# Designing a minibinder for an Aciduliprofundum ACT domain protein

The target is an ACT domain protein from Aciduliprofundum, annotated as a regulator of amino acid metabolism.

Target sequence: MLLIVEEYFKNFPARKKVAELLITLGISVRNSKLYVGNVDVPVNSIAEVAGVNRKIVYHTIEYIEKTYELRNIFERLEPKLSLSKVAPIMGWEVLEIDFKKPKYGCLIEKIFKILSDASCEVRQIIGERQLLDKSKLTIVLEKPIDMDAMGEIRKLDGVDTITLHTSEIDKQKIVCNYCKVKYCPRKVSFK

The site comprises a strand, a neighbouring helix and nearby loops. The binder is a 63-residue miniprotein.

Starting binder: EELRFKAKGVTITWRNVDDKDKDLVEVTIKARNEDGSEEVYQFITYGEPPSLLKALEIVKEKN

Predicted complex (target, then binder):
Amino acid sequence: MLLIVEEYFKNFPARKKVAELLITLGISVRNSKLYVGNVDVPVNSIAEVAGVNRKIVYHTIEYIEKTYELRNIFERLEPKLSLSKVAPIMGWEVLEIDFKKPKYGCLIEKIFKILSDASCEVRQIIGERQLLDKSKLTIVLEKPIDMDAMGEIRKLDGVDTITLHTSEIDKQKIVCNYCKVKYCPRKVSFK
Amino acid sequence: EELRFKAKGVTITWRNVDDKDKDLVEVTIKARNEDGSEEVYQFITYGEPPSLLKALEIVKEKN
Repeated sequence: MLLIVEEYFKNFPARKKVAELLITLGISVRNSKLYVGNVDVPVNSIAEVAGVNRKIVYHTIEYIEKTYELRNIFERLEPKLSLSKVAPIMGWEVLEIDFKKPKYGCLIEKIFKILSDASCEVRQIIGERQLLDKSKLTIVLEKPIDMDAMGEIRKLDGVDTITLHTSEIDKQKIVCNYCKVKYCPRKVSFK
Repeated sequence: EELRFKAKGVTITWRNVDDKDKDLVEVTIKARNEDGSEEVYQFITYGEPPSLLKALEIVKEKN
């Protein structure tokens, strides 16, 4: 949650629930309506998920549009696909690294050096610097990571926790002749 | 051995317990069974933390 948004909603706890949901899902506010990209999002759906009545959602939209700083932020929200939940059924692994403050940038460089030296196949990287100087790096890997590389990353100064989510399928080296990809979804066994 | 055949998805967490002693590691293993139930095991190691296969052997031994 952005500090500036927290300040504007500190006296409106029900509206804050709505605002937090919009930010989490990347739902923008434009022309008194809610959007995911250009897809219209029903107010009733937001009210139901946020646990508030529709009136609160409409009041939140109005407050955002009347407040210049909030309008600028909320009209620009966009969703981003995370592959973290899909990865295990694709035969991929997910590596999550939790940091303690500070030196986030220096740690990212060292982590990527270790991954490169281990010949990792990176599909997606999601980095987020959170409030209270906590940061998380999520890496979707198309190949298993070497345990020695994980040990090197874990021992870096500033790393608190490493989490590995393993593949839910056997990563046989099946090359799909049709789509010419290494791990074709059409050849993946879901068991 | 053949531990992977039973656990379709495993989550293994290595948490540094002490910033100054990187050999003290808390290991948490979450194994999802085929029926959707989840088994959780947690233990502390001193020294190099176990590999994935070793951690799964520890889980197997407790069962």

Binder residues 10 to 16 pair with the target along D160 to T166. Every residue numbered above 63 here is the target's. All structures are computed, and each outcome reflects how a prediction model rates the interface, not a measurement. Each mutant is compared with the parent, the best design so far.

## The first strand and the helix

What does K8->L/K22->S/L52->H do in two loops and the helix? The mutant scores below the parent and is dropped. In the parent, K22's backbone hydrogen-bonds to target R154, and L52 rests against target T166. The mutant cannot be placed reliably, so its contacts offer no explanation.

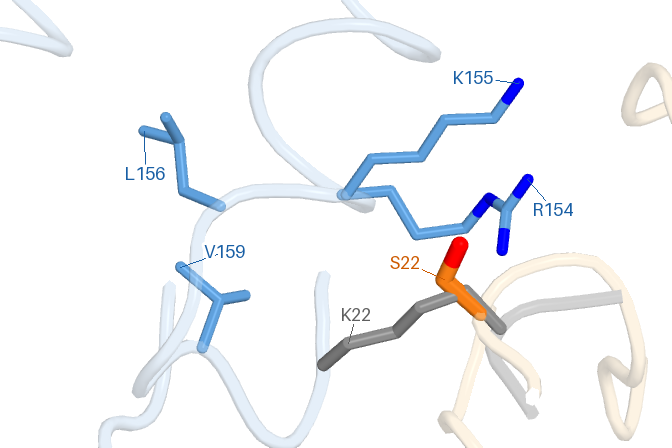
K22->S near target R154, K155 and V159, with the old side chain gray, the new one orange and target residues blue. The close-ups each come from a single predicted structure, whose polar contacts are dashed; the text follows the consensus of the predictions, so the two can differ.

How does W14->F/L53->I/K60->R fare? It scores above the parent and replaces it. The binder repositions, and F14 keeps tryptophan's contacts with target M150 and R154 while adding packing against M147 and I162. I53 also reaches M147. Where K60 had no lasting partner, R60 forms a salt bridge with target E93 and a hydrogen bond to the I145 backbone. Any of the three swaps could contribute.

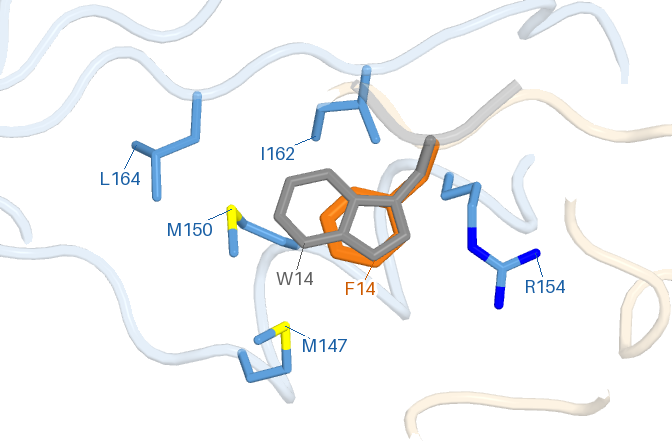
W14->F among target M147, M150, R154, I162 and L164.

What follows from T11->L/F14->Y/D19->N? The score falls far below the parent's. Y14 stops packing against target M147 and I162, perhaps because its hydroxyl suits those nonpolar neighbours poorly. L11 cannot make threonine's hydrogen bond to target H165, and neutral N19 loses the salt bridge to K100. These effects cannot be separated, and the parent stays.

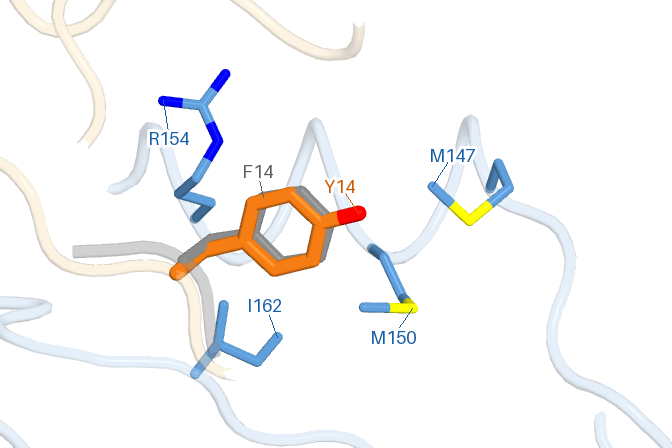
F14->Y beside target M147, M150, R154 and I162.

Where does K22->R/R32->Q/L56->M land? It comes in below the parent and is set aside. M56 adds target M150 to leucine's contacts, but R22 loses hold of R154 and K155, and binder F14 loses M147 and R154. Q32 has no stable partner. Extra packing at one position may not repay losses elsewhere.

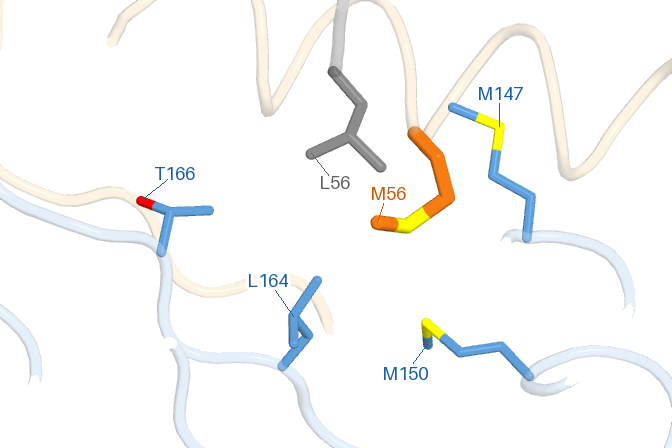
L56->M near target M147, M150, L164 and T166.

What about V10->I/L56->F/R60->Q? This mutant scores below the parent, which is retained. I10 keeps the backbone bonds to target T166, but the binder moves and both swapped helix positions disengage. F56 leaves target M147 and L164, while the shorter, uncharged Q60 loses the E93 salt bridge. The helix is the likelier source of the drop.

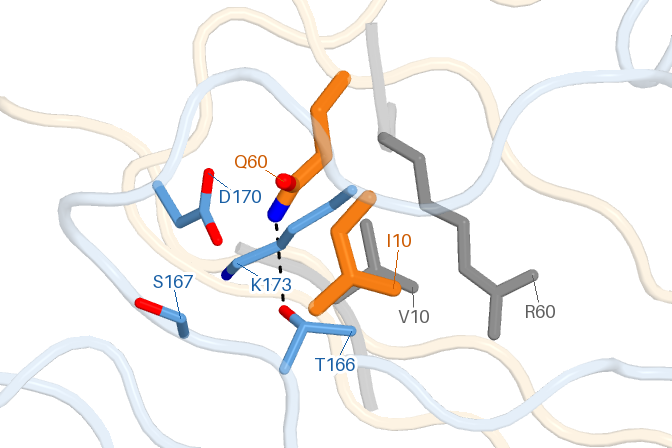
R60->Q and V10->I with target T166, S167, D170 and K173, the old binder overlaid on the new pose.

## The periphery and the strand's far end

Does D18->K/N33->L/K62->E matter? It scores about level with the parent and is not adopted. Positions 18 and 33 have no lasting target contact before or after, and position 62 only grazes the loop around target I169. That probably explains why even two charge reversals are tolerated.

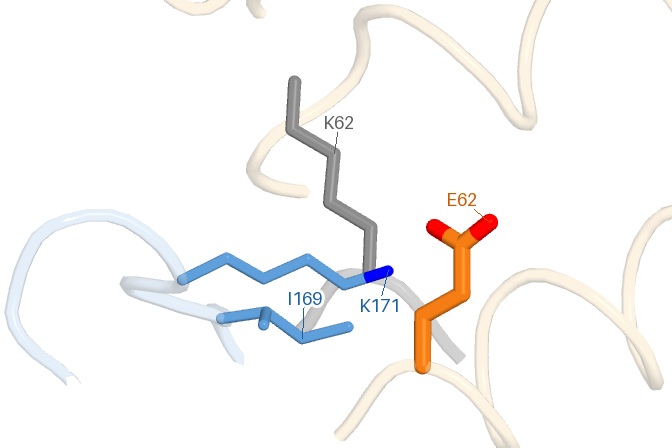
K62->E near target I169 and K171.

What does F14->L do alone? It scores above the parent and is carried forward. Leucine gives up target M147 but keeps M150, R154, I162 and the backbone pairing. The binder settles differently, with A7 against target E168, K8 bonded to that residue's backbone, and F5 against Y183. A compact, branched hydrophobe may let the strand seat better along its length.

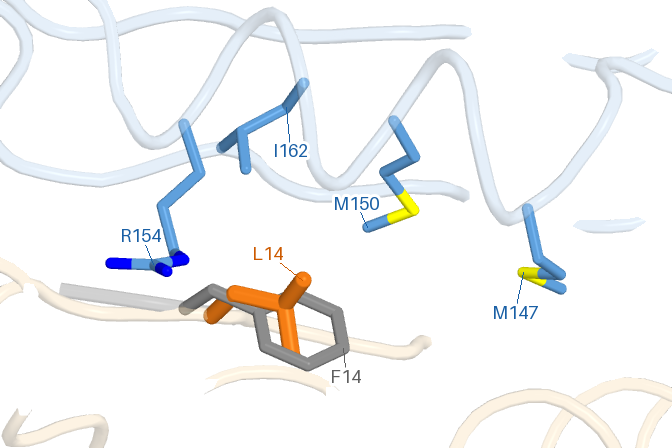
F14->L among target M147, M150, R154 and I162.

And N16->Q, one methylene longer? The mutant scores below the parent and is discarded. Asparagine hydrogen-bonds to target R154 and to the backbones of R154 and V159. Glutamine trades these for a bond to K100, although its backbone still pairs with D160. The binder also moves, pulling I12 and L14 off target M150. Side-chain length appears critical here.

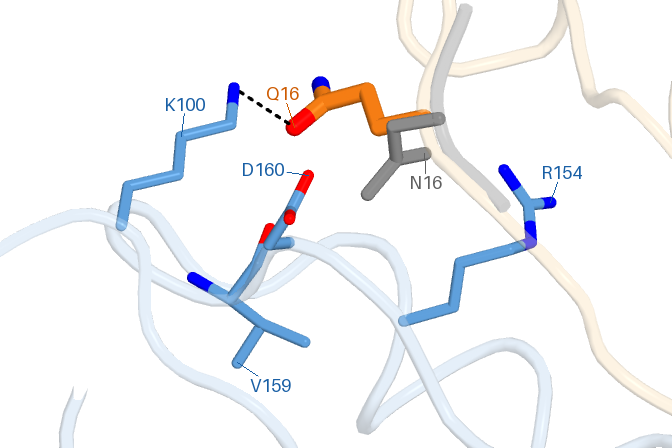
N16->Q near target K100, R154, V159 and D160.

How does L14->M/D19->E/L56->F compare? Its score is below the parent's, so nothing is kept. M14 gains target M147 but loses packing with I162, E19 bridges to K101 instead of K100, and F56 adds L164. Meanwhile the contacts of binder F5, A7 and K8 with Y183 and E168 disappear. The larger residues may disturb the fit, though none is tested alone.

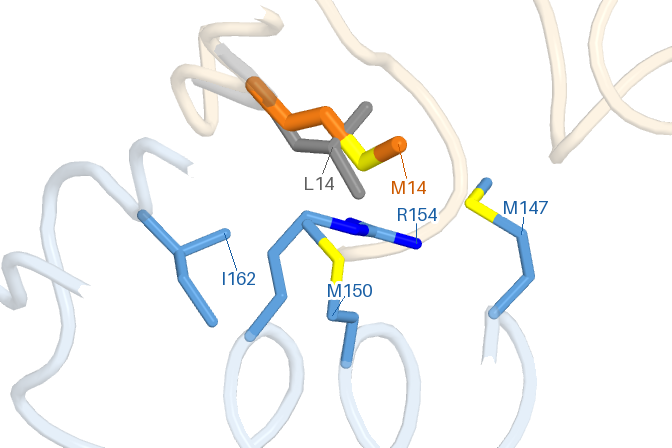
L14->M beside target M147, M150, R154 and I162.

## The helix and the N-terminal loop

What is the effect of R60->N in the helix? It scores far below the parent, which stands. Arginine bridges to target E93, bonds to the I145 backbone and lies against M147 and T166. Asparagine keeps none of this, and the binder is displaced. This single swap shows that the position matters, probably through both reach and charge.

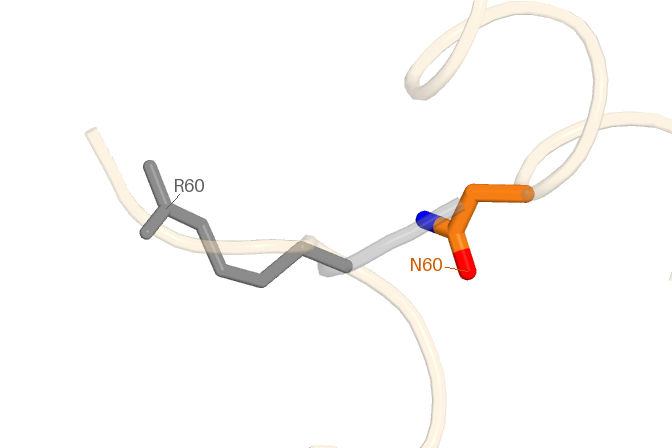
R60->N, with the old binder overlaid on the new pose and no target residue close enough to draw.

What comes of F5->R/L14->K/R15->Y? The mutant lands far below the parent and is dropped. No dependable arrangement is predicted, so only the old contacts offer clues. F5 lay against target K182 and Y183, L14 against M150, R154 and I162, and R15 made only glancing contact. Putting positive charges at two hydrophobic positions, each beside a basic target residue, is a plausible cause.

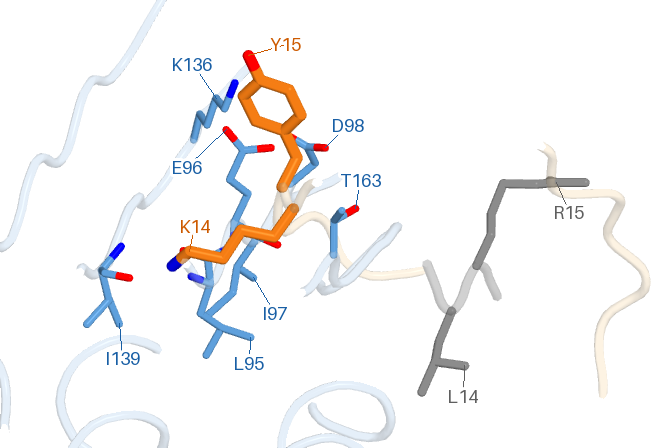
L14->K and R15->Y, laid onto the earlier design's pose, near target L95, I97, D98 and T163.

How does the helix respond to E57->S? The mutant scores below the parent and is not kept. Glutamate sits near the like charge of target D146, but it also leans against M147. Serine loses that packing, and the binder relocates, making a backbone bond from S57 to target V175 and giving up the A7 and K8 contacts with E168. Glutamate's packing may outweigh its apparent repulsion.

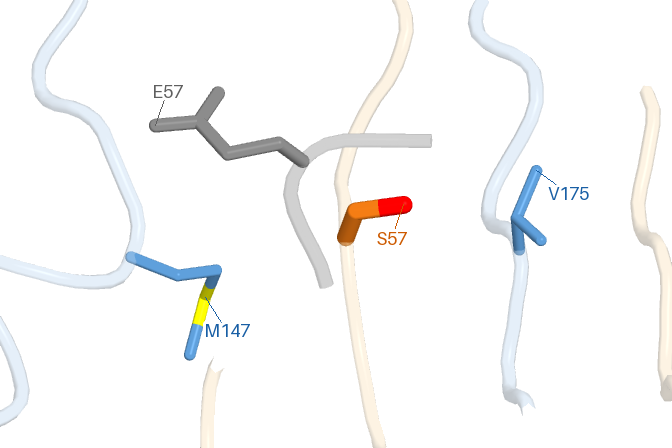
E57->S with target M147 and V175, the old binder overlaid on the new pose.

## The loops and the paired strand

Where does L3->F/K22->P/E61->D fall? It scores above the parent and takes its place. L3 only brushed target V175, whereas F3 rests against I174. P22 keeps the backbone bond to target R154 while losing lysine's bonds to L156 and V159, and its ring may stiffen the loop. Position 61 stays unengaged, and binder I53 gains target D148. No swap can be credited individually.

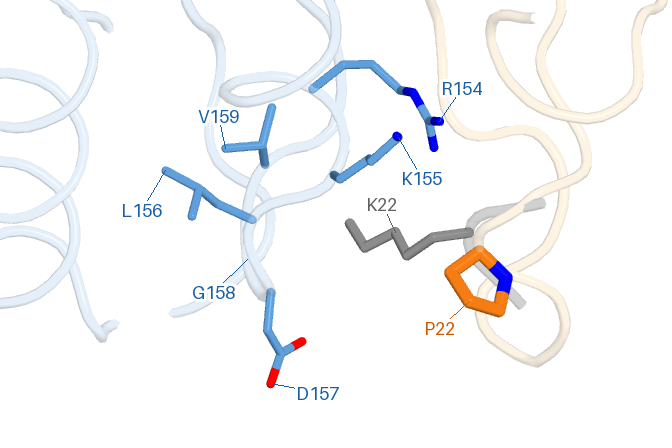
K22->P beside the target stretch from R154 to V159.

What does T11->I/D19->P/K20->D change? The score is neither clearly above nor below the parent's, and the parent stays. I11 still touches target H165 without the hydrogen bond, P19 loses the K100 salt bridge, and position 20 remains unengaged. Those two polar contacts seem dispensable in this combination.

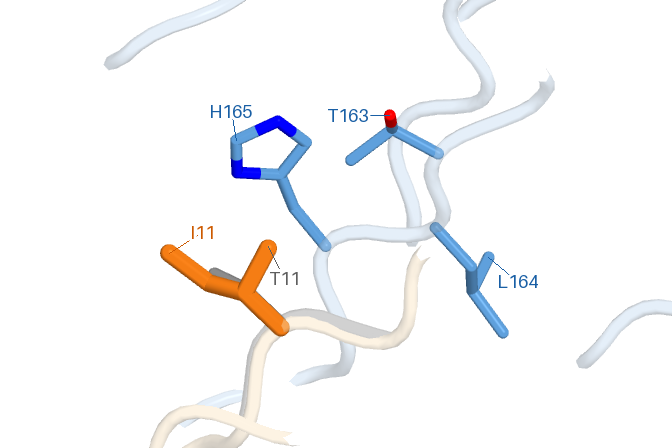
T11->I near target T163, L164 and H165.

What about G9->N, just before the strand? It scores about the same as the parent and is not adopted. Glycine only skims the target, while asparagine bonds to the T166 backbone and touches T166 and E168. The contacts do not explain why the score stays level.

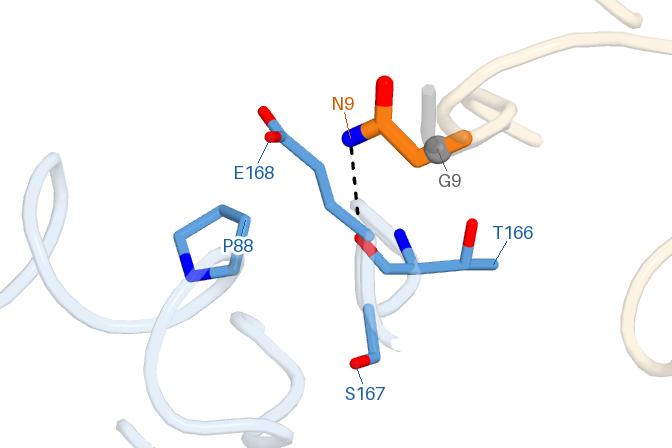
G9->N near target T166, S167 and E168.

How does T11->I/V40->T/L52->F turn out? It falls below the parent and is set aside. I11 again loses the hydrogen bond to target H165, a change tolerated earlier. Positions 40 and 52 have no lasting target contact in either form, yet binder I12 loses target M150. An indirect effect on the binder's own packing is possible but unproven.

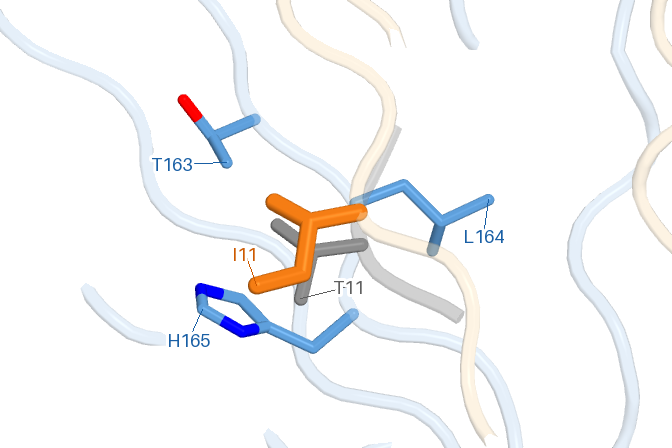
T11->I alongside target T163, L164 and H165.

What happens with E2->L/L14->F/E57->P? The mutant scores far below the parent and is discarded. L2 finds target C176, but the binder moves, F14 no longer packs against R154 or I162, and P57 loses M147. Proline may distort the helix, and the earlier single swap already favored leucine over phenylalanine at 14.

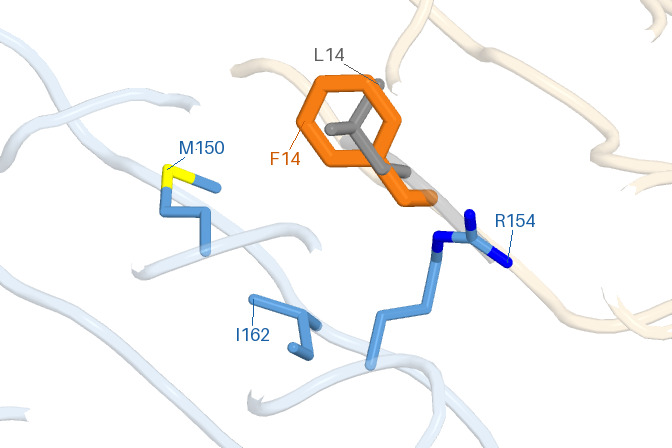
L14->F near target M150, R154 and I162, the old binder overlaid on the new pose.

## The whole interface

The best design carries L3->F/W14->L/K22->P/L53->I/K60->R/E61->D relative to the start. It scores far above the starting binder, with a confidently predicted interface.

Final binder: EEFRFKAKGVTITLRNVDDKDPDLVEVTIKARNEDGSEEVYQFITYGEPPSLIKALEIVRDKN

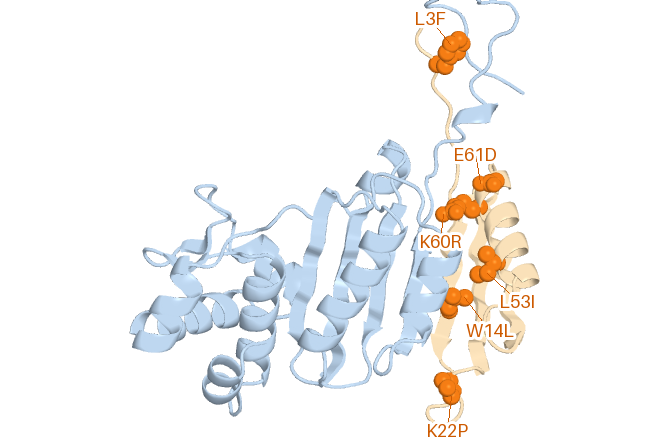
The final complex, with the target pale blue, the binder pale orange and side chains that differ from the start as orange spheres.

The predictions favor a binder strand paired along target D160 to T166, with a compact hydrophobe such as leucine at 14 against M150, R154 and I162. They favor asparagine at 16 for its bonds to R154 and V159, and a long, positive arginine at 60 to reach E93 and I145. Binder I53, L56 and E57 cover target M147. F3 and P22 are favored as part of a group, while the polar contacts at 11 and 19 appear more negotiable.

For predicted binding, avoid lengthening 16, shortening 60, or putting serine at 57. Aromatic, charged or methionine replacements for L14, larger residues at 56 and proline at 57 also look unpromising, though most were tested only alongside other swaps.